# Replacements in a minibinder against precorrin-2 dehydrogenase

The target was precorrin-2 dehydrogenase from Terriglobia.

Target sequence: MGLKHYPVFLDLKDRPVLVVGAGKVALRKTRGLLESGARVTVVAPEWEAEFEELPLRLIRRRFRASDLTNIFLVFAATDDRLTNHRIGIAAKGKGLFANIADSAEECGFVVPARVNRGEVQIAISTGGDNPRLSAELRRKLDEIL

Starting binder: MSRLERLIAENADSDATFQYYKSEYLKARRNLRENGEWFKGSEGATEEDIEEFFLEIFLEHLQ

Modelled complex:
């Protein structure tokens, strides 16, 4: 049994990233993507007001598979299980990495817990979703850095 | 033969994306028939629901 994931740090500067959904989960992911310099498009019929102040493209409608054209990464973060599943299937068929907020099993990549201090970035993965261990490691690292 | 099954048969030699969607459709149908569940969160789904789901994906891809 090998490791579950191969860890990488992606250069997202000016890369097109699609976020489907505009609730609180989508907002948190969107803020992180913008912090990394990604060119973010958000597709949703409704959104948290905070999205209107962010430097991104906001499209008022439901997701269409054609939205995946020329996209580097996609985040499915809607409140509809079937829509999120559809994004996952469509993305995988196109060779596109998708993060599916309500299903770790359907994800083509995960976003780990992160600790950032100055130029240092640390990503933490416990492999099997161990939030207690992850939180403990974050606390210890915050003490050292 | 359903509309979806005819579409799949007519496009048997298509690209890798099509082959992936076909594989996922067959897996979904098998899972429902054998385990009563398509994917986690699909409670109550029917074979017609699976066919409608994949028909939309196939038609969008073939455009």
């Amino acid at each position: 049994m090998g490791l579950k994931h191969y860890p990488v740090f992606l250069d997202l500067k000016d890369r097109p990233v699609l976020v489907v959904g505009a609730g609180k989960v989508a907002l948190r992911k969107t803020r992180g993507l913008l912090e990394s310099g990604a060119r973010v498009t958000v597709v949703a019929p409704e959104w948290e007001a905070e999205f209107e102040e962010l430097p991104l493209r906001l499209i008022r409608r439901r997701f269409r598979a054609s939205d995946l054209t020329n996209i580097f990464l996609v985040f499915a973060a809607t409140d509809d299980r079937l829509t999120n599943h559809r994004i996952g299937i469509a993305a995988k068929g196109k060779g596109l990495f998708a993060n599916i907020a309500d299903s770790a099993e359907e994800c083509g990549f995960v976003v780990p817990a992160r600790v950032n201090r100055g130029e240092v970035q640390i990503a933490i993965s416990t492999g099997g979703d161990n939030p207690r261990l992850s939180a403990e490691l974050r606390r210890k690292l915050d003490e050292i850095l | 033969m359903s509309r979806l099954e005819r579409l799949i048969a007519e496009n048997a030699d298509s690209d890798a994306t099509f082959q992936y969607y076909k594989s996922e459709y067959l897996k979904a149908r098998r899972n429902l028939r054998e385990n009563g569940e398509w994917f986690k969160g699909s409670e109550g789904a029917t074979e017609e629901d699976i066919e409608e789901f994949f028909l939309e994906i196939f038609l969008e891809h073939l455009q």

All structures and binding outcomes were predictions from modeled target–binder complexes, and none was measured.

## 1. E60D

The E60D mutant was predicted to bind about as well as the starting design, which remained the baseline. In binder helix 3, E60 had rested against target A65. The shorter aspartate kept that contact, hydrogen-bonded to the backbone of target S66 and formed a salt bridge with target K94. Binder K40 lost its backbone hydrogen bond to target R81, possibly offsetting those gains.

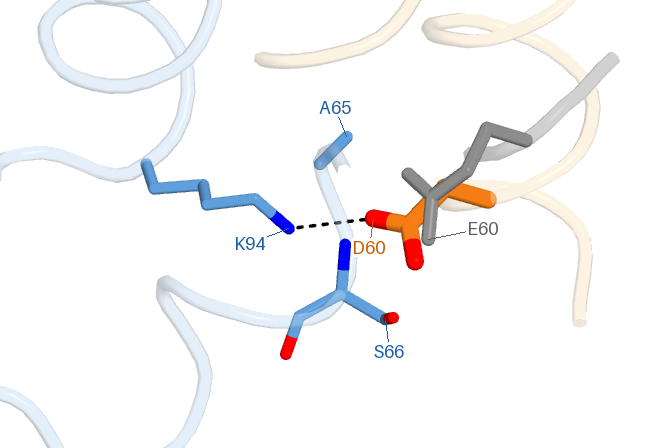
E60D, with the old side chain in gray, the new one in orange, and target A65, S66 and K94 in blue. Dashes in these pictures mark polar contacts in a single prediction; the text counts only contacts that most of the models share.

## 2. E43P/F58M/E60D

Taken together, E43P/F58M/E60D appeared to favor binding in the model, and this mutant became the baseline. Neither loop position 43 nor helix 3 position 58 touched the target consistently, before or after. D60 again paired with target K94, while binder W38 reached target R86 and binder F54 met target I89. Proline may have stiffened the loop, but no single replacement could be credited.

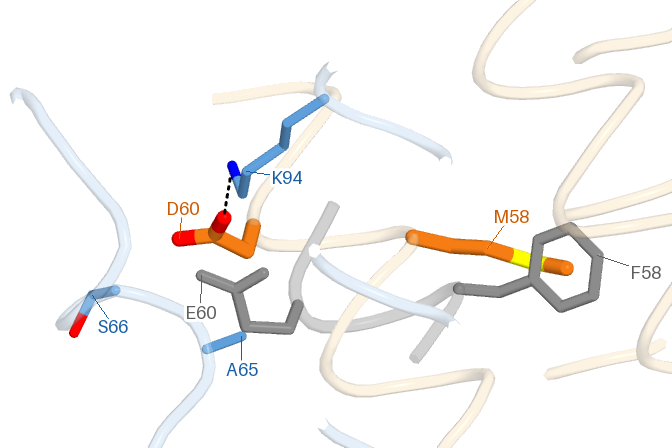
E60D and F58M with target A65, S66 and K94.

## 3. E37Q

Predicted binding strength for E37Q was higher than for the baseline, so it was carried forward. This binder loop position made no lasting target contact with either side chain, although binder P43 now lay against target R81. Removing a negative charge may have let the loop settle differently.

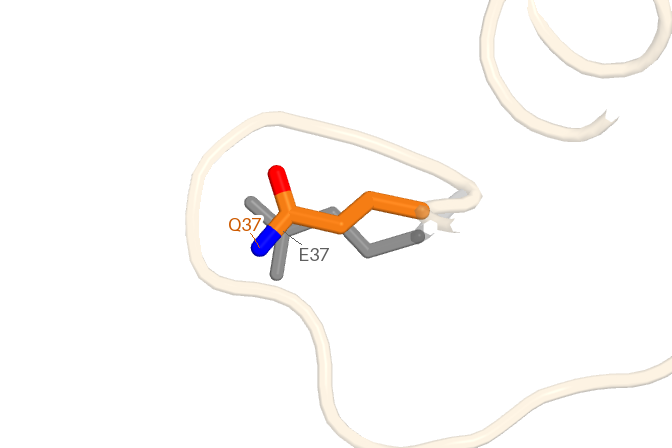
E37Q, with no target residue near enough to be drawn.

## 4. Y21T

With Y21T, the binder was predicted to bind far worse, and the replacement was dropped. From helix 2, Y21 had covered target I89, A90 and G93 and hydrogen-bonded to the backbone of that alanine. The mutant could not be placed reliably on the target. Threonine was probably too small to cover this shallow patch.

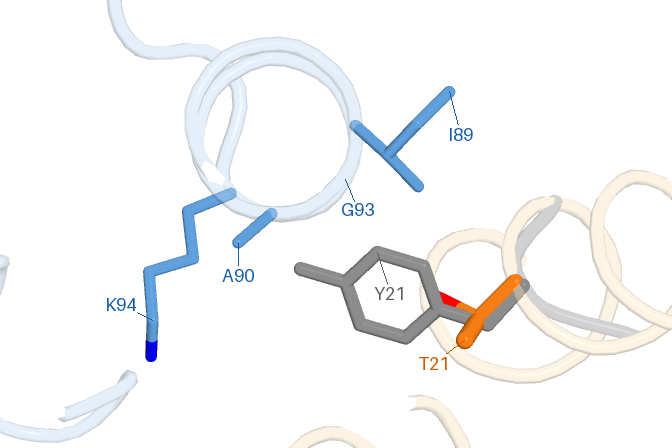
Y21T with target I89, A90, G93 and K94.

## 5. E24D

Taken on its own, E24D appeared to strongly disfavor modeled binding and was not kept. This helix 2 residue still touched target I89, but binder Y20 and Y21 both lost that isoleucine, and Y20 also left target K92. Since the charge was unchanged, glutamate's extra length may have helped hold the tyrosines in place.

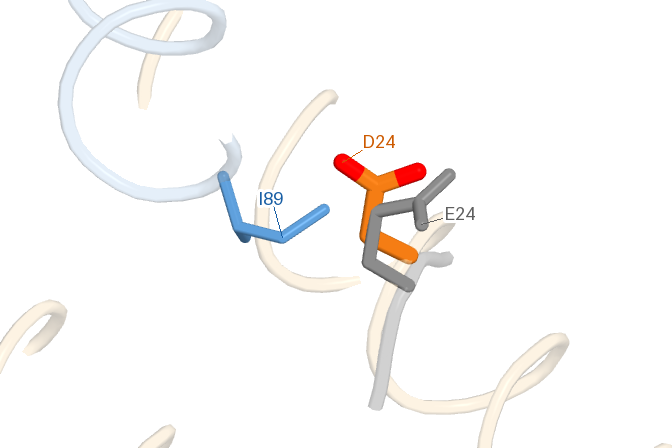
E24D beside target I89.

## 6. F53L

Computed binding strength for F53L was far below the baseline's, so F53 stayed. Its ring had extended from helix 3 across target R86 and I89, whereas leucine reached only the arginine. Binder W38 also lost target R86. A new salt bridge from binder E56 to that arginine apparently could not make up for the lost aromatic packing.

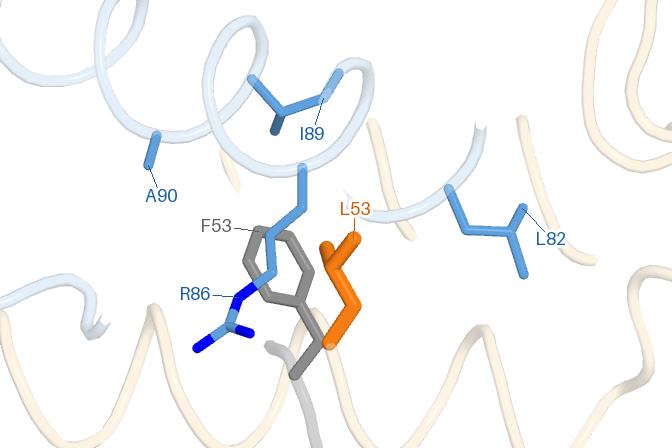
F53L with target L82, R86, I89 and A90.

## 7. D49Y

The D49Y mutant was predicted to bind better and became the baseline. Aspartate in helix 3 had only grazed target R86. Tyrosine lay against target L82 and R86 and hydrogen-bonded to the arginine, while binder W38 gained target I89. A ring tipped with a hydroxyl seemed well suited to a surface that combined a hydrophobic leucine with a polar guanidinium group.

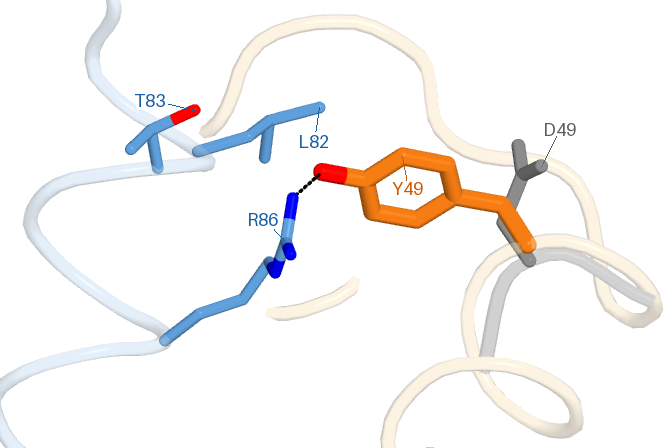
D49Y with target L82, T83 and R86.

## 8. E24D/A45S/D60H

As a set, E24D/A45S/D60H strongly disfavored predicted binding and was discarded. In helix 3, H60 traded the salt bridge to target K94 for a hydrogen bond to target T69, while loop position 45 still only brushed target L82. Binder D24 drew back from target I89, and binder Y20 and Y21 lost it again. The resemblance to E24D alone suggested that this replacement was enough to explain the decline.

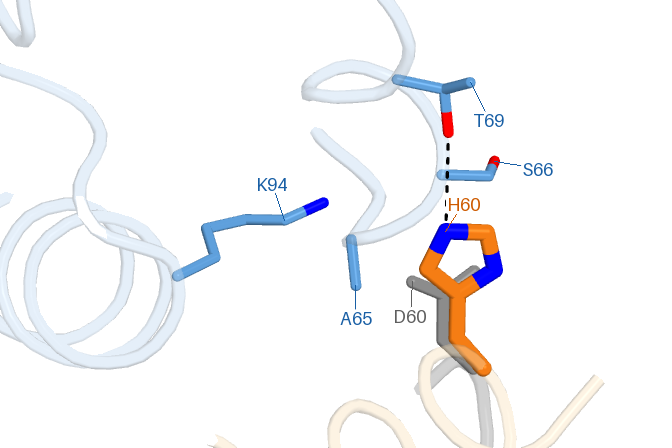
D60H with target A65, S66, T69 and K94.

## 9. D60E

Modeled binding strength for D60E seemed level with the baseline, which kept D60. Glutamate preserved the contact with target A65 and the salt bridge to target K94, adding contact with target S66 and a hydrogen bond to target T69. Either acid appeared to serve at this helix 3 position.

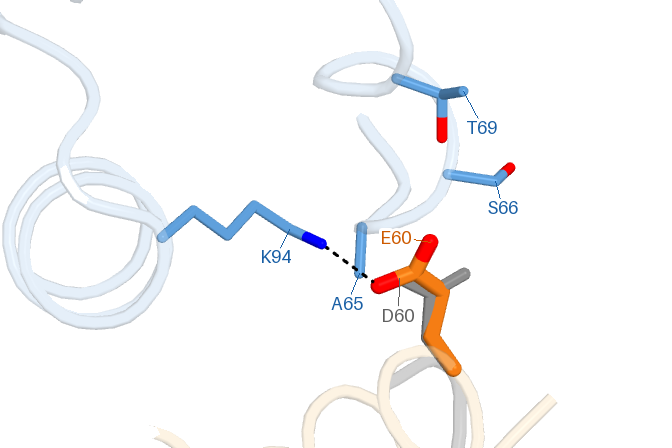
D60E with target A65, S66, T69 and K94.

## 10. G44D

For G44D, the prediction was about the same binding, and the baseline stood. Both glycine and aspartate at this binder loop position merely skimmed target L82, so the added charge probably sat outside the main interface.

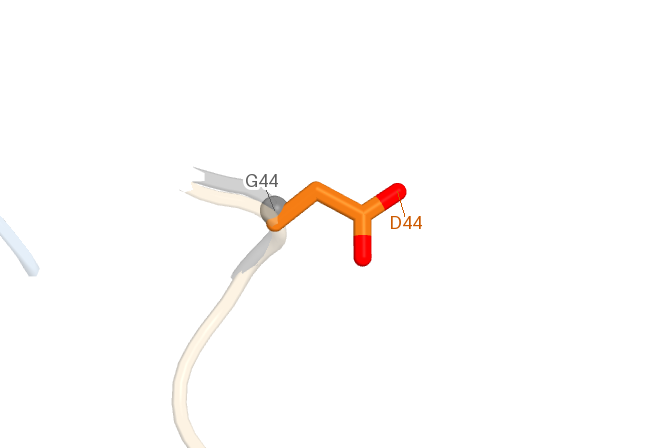
G44D, with no target residue close enough to show.

## 11. I57Y

By itself, I57Y appeared to weaken computed binding greatly and was set aside. The helix 3 isoleucine had made only glancing contact with target A65, I89 and A90. Tyrosine pressed against all of them and hydrogen-bonded to the backbone of target R86, but binder E24 lost target I89. Despite its added contacts, the larger ring may have crowded the interface.

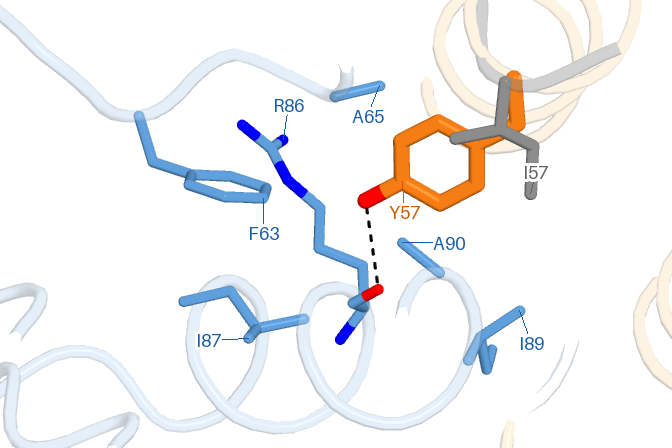
I57Y with target F63, A65, R86, I87, I89 and A90.

## 12. F39W/G44E/F53L

Expected binding strength for F39W/G44E/F53L was lower than for the baseline, which was retained. In the binder loop, W39 kept phenylalanine's contacts with target R81, L82 and H85, and E44 stayed peripheral. L53 again fell short of target I89, and binder W38 and Y49 both lost target R86. Given its earlier result, F53L was the likeliest cause, although the effects of the loop replacements were not separated.

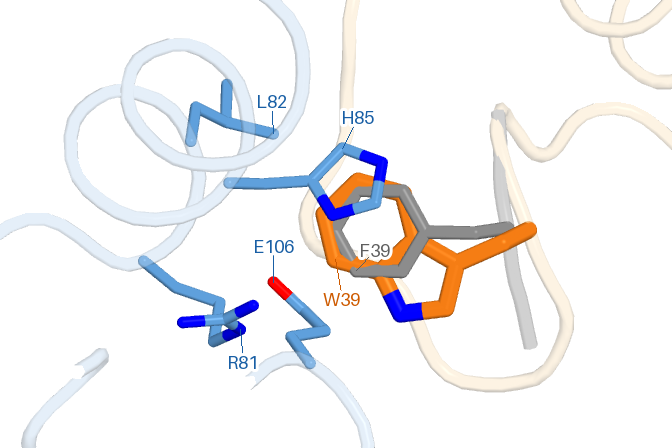
F39W with target R81, L82, H85 and E106.

## 13. Y49D/I57L/D60E

The Y49D/I57L/D60E mutant was predicted to bind far worse and was not pursued. Along helix 3, D49 gave up tyrosine's hold on target L82 and R86, L57 settled against target A90, and E60 kept the salt bridge to target K94. Binder W38 lost target I89. Reversing D49Y probably contributed and D60E had been neutral alone, but the share due to I57L remained unknown.

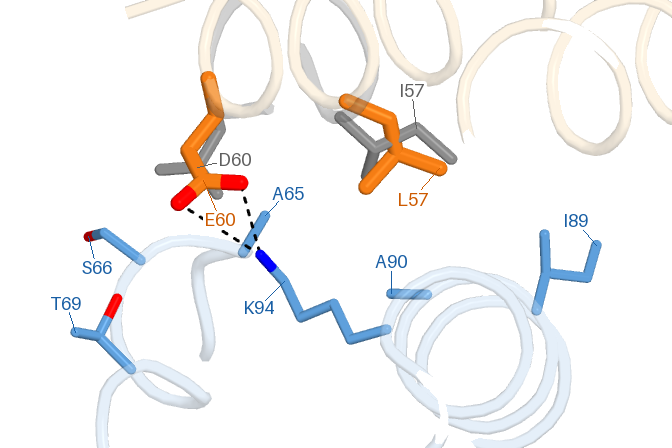
D60E and I57L with target A65, S66, T69, I89, A90 and K94.

## 14. Y20F/F54Y/E56I

In combination, Y20F/F54Y/E56I strongly disfavored modeled binding, leaving the baseline unchanged. In helix 2, F20 kept target K92 and G93 but lost target I89. In helix 3, Y54 scarcely reached that isoleucine, and I56 lost glutamate's packing and hydrogen bond to the backbone of target A65. Binder W38 and P43 also shed contacts, and the damage could not be assigned to one replacement.

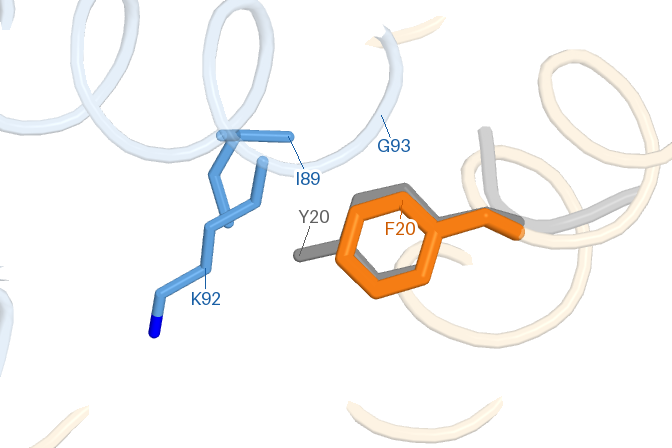
Y20F with target I89, K92 and G93.

## 15. Y21F

Predicted binding strength for Y21F was about level with the baseline, and Y21 was retained. Phenylalanine still covered target I89, A90 and G93 from helix 2, without the hydrogen bond to the alanine's backbone. Set beside Y21T, this suggested that the ring mattered much more than the hydroxyl.

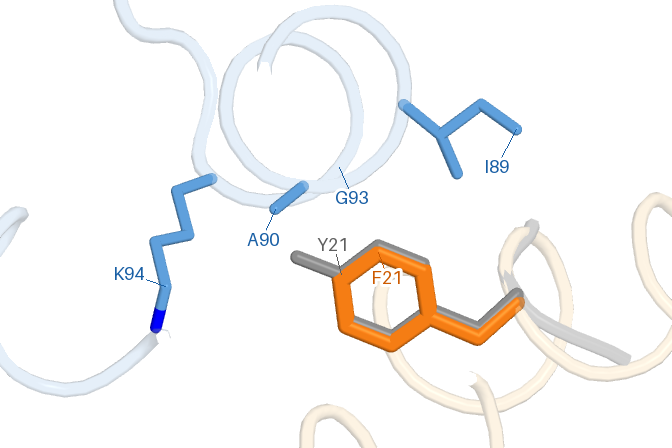
Y21F with target I89, A90, G93 and K94.

## 16. T17Y/F39L/E56K

For T17Y/F39L/E56K, the prediction was much poorer binding, and none of the replacements was kept. In the baseline, T17 in helix 2 and E56 in helix 3 had hydrogen-bonded to the backbones of target G93 and A65, respectively, while loop residue F39 covered target R81, L82 and H85. The mutant gave no dependable binding arrangement, so contacts could not show whether added bulk, the lost ring or the reversed charge was responsible.

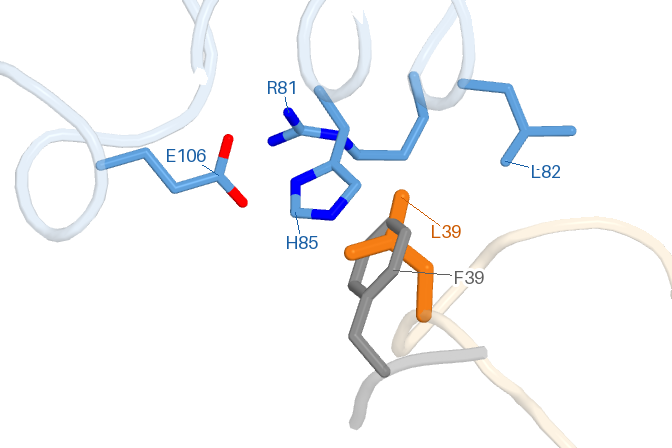
F39L with target R81, L82, H85 and E106.

## 17. Y49V

Taken alone, Y49V appeared to disfavor predicted binding sharply and was rejected. Valine in helix 3 lost tyrosine's contacts with target L82 and R86. Binder W38 also left target R86 and I89, and binder P43 left target R81. Hydrophobic character alone seemed insufficient without tyrosine's reach or hydrogen bond.

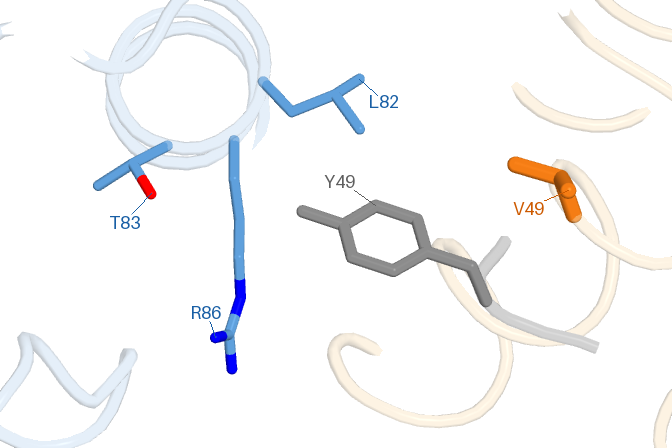
Y49V with target L82, T83 and R86.

## The best design and what the target favors

The best design was mutant 7, carrying E37Q/E43P/D49Y/F58M/E60D. It was predicted to bind far better than the start, with a confidently modeled interface.

Final binder: MSRLERLIAENADSDATFQYYKSEYLKARRNLRENGQWFKGSPGATEEYIEEFFLEIMLDHLQ

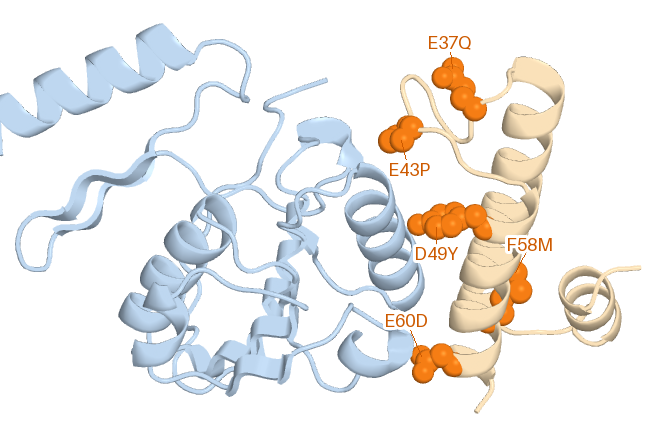
The final complex, with the target in pale blue, the binder in pale orange and the side chains changed from the start as orange spheres.

The predictions favored aromatic coverage of the target helix running from R81 to K94. On the binder, that meant tyrosine or phenylalanine at 21 over target I89, A90 and G93, phenylalanine at 53 across target R86 and I89, and tyrosine at 49 against target L82 and R86. Binder position 24 favored glutamate over aspartate, position 37 favored glutamine over glutamate, and position 60 accepted either acid opposite target K94.

Binder Y20, W38, F39, P43 and F54 supplied further packing, and binder T17 and E56 hydrogen-bonded to the target backbone, though none of these was tested alone. The predictions argued against the smaller side chains tried at binder positions 21, 24, 49 and 53, and against a bulky tyrosine at 57. Extra polar contacts did not compensate when packing around target R86 and I89 was lost.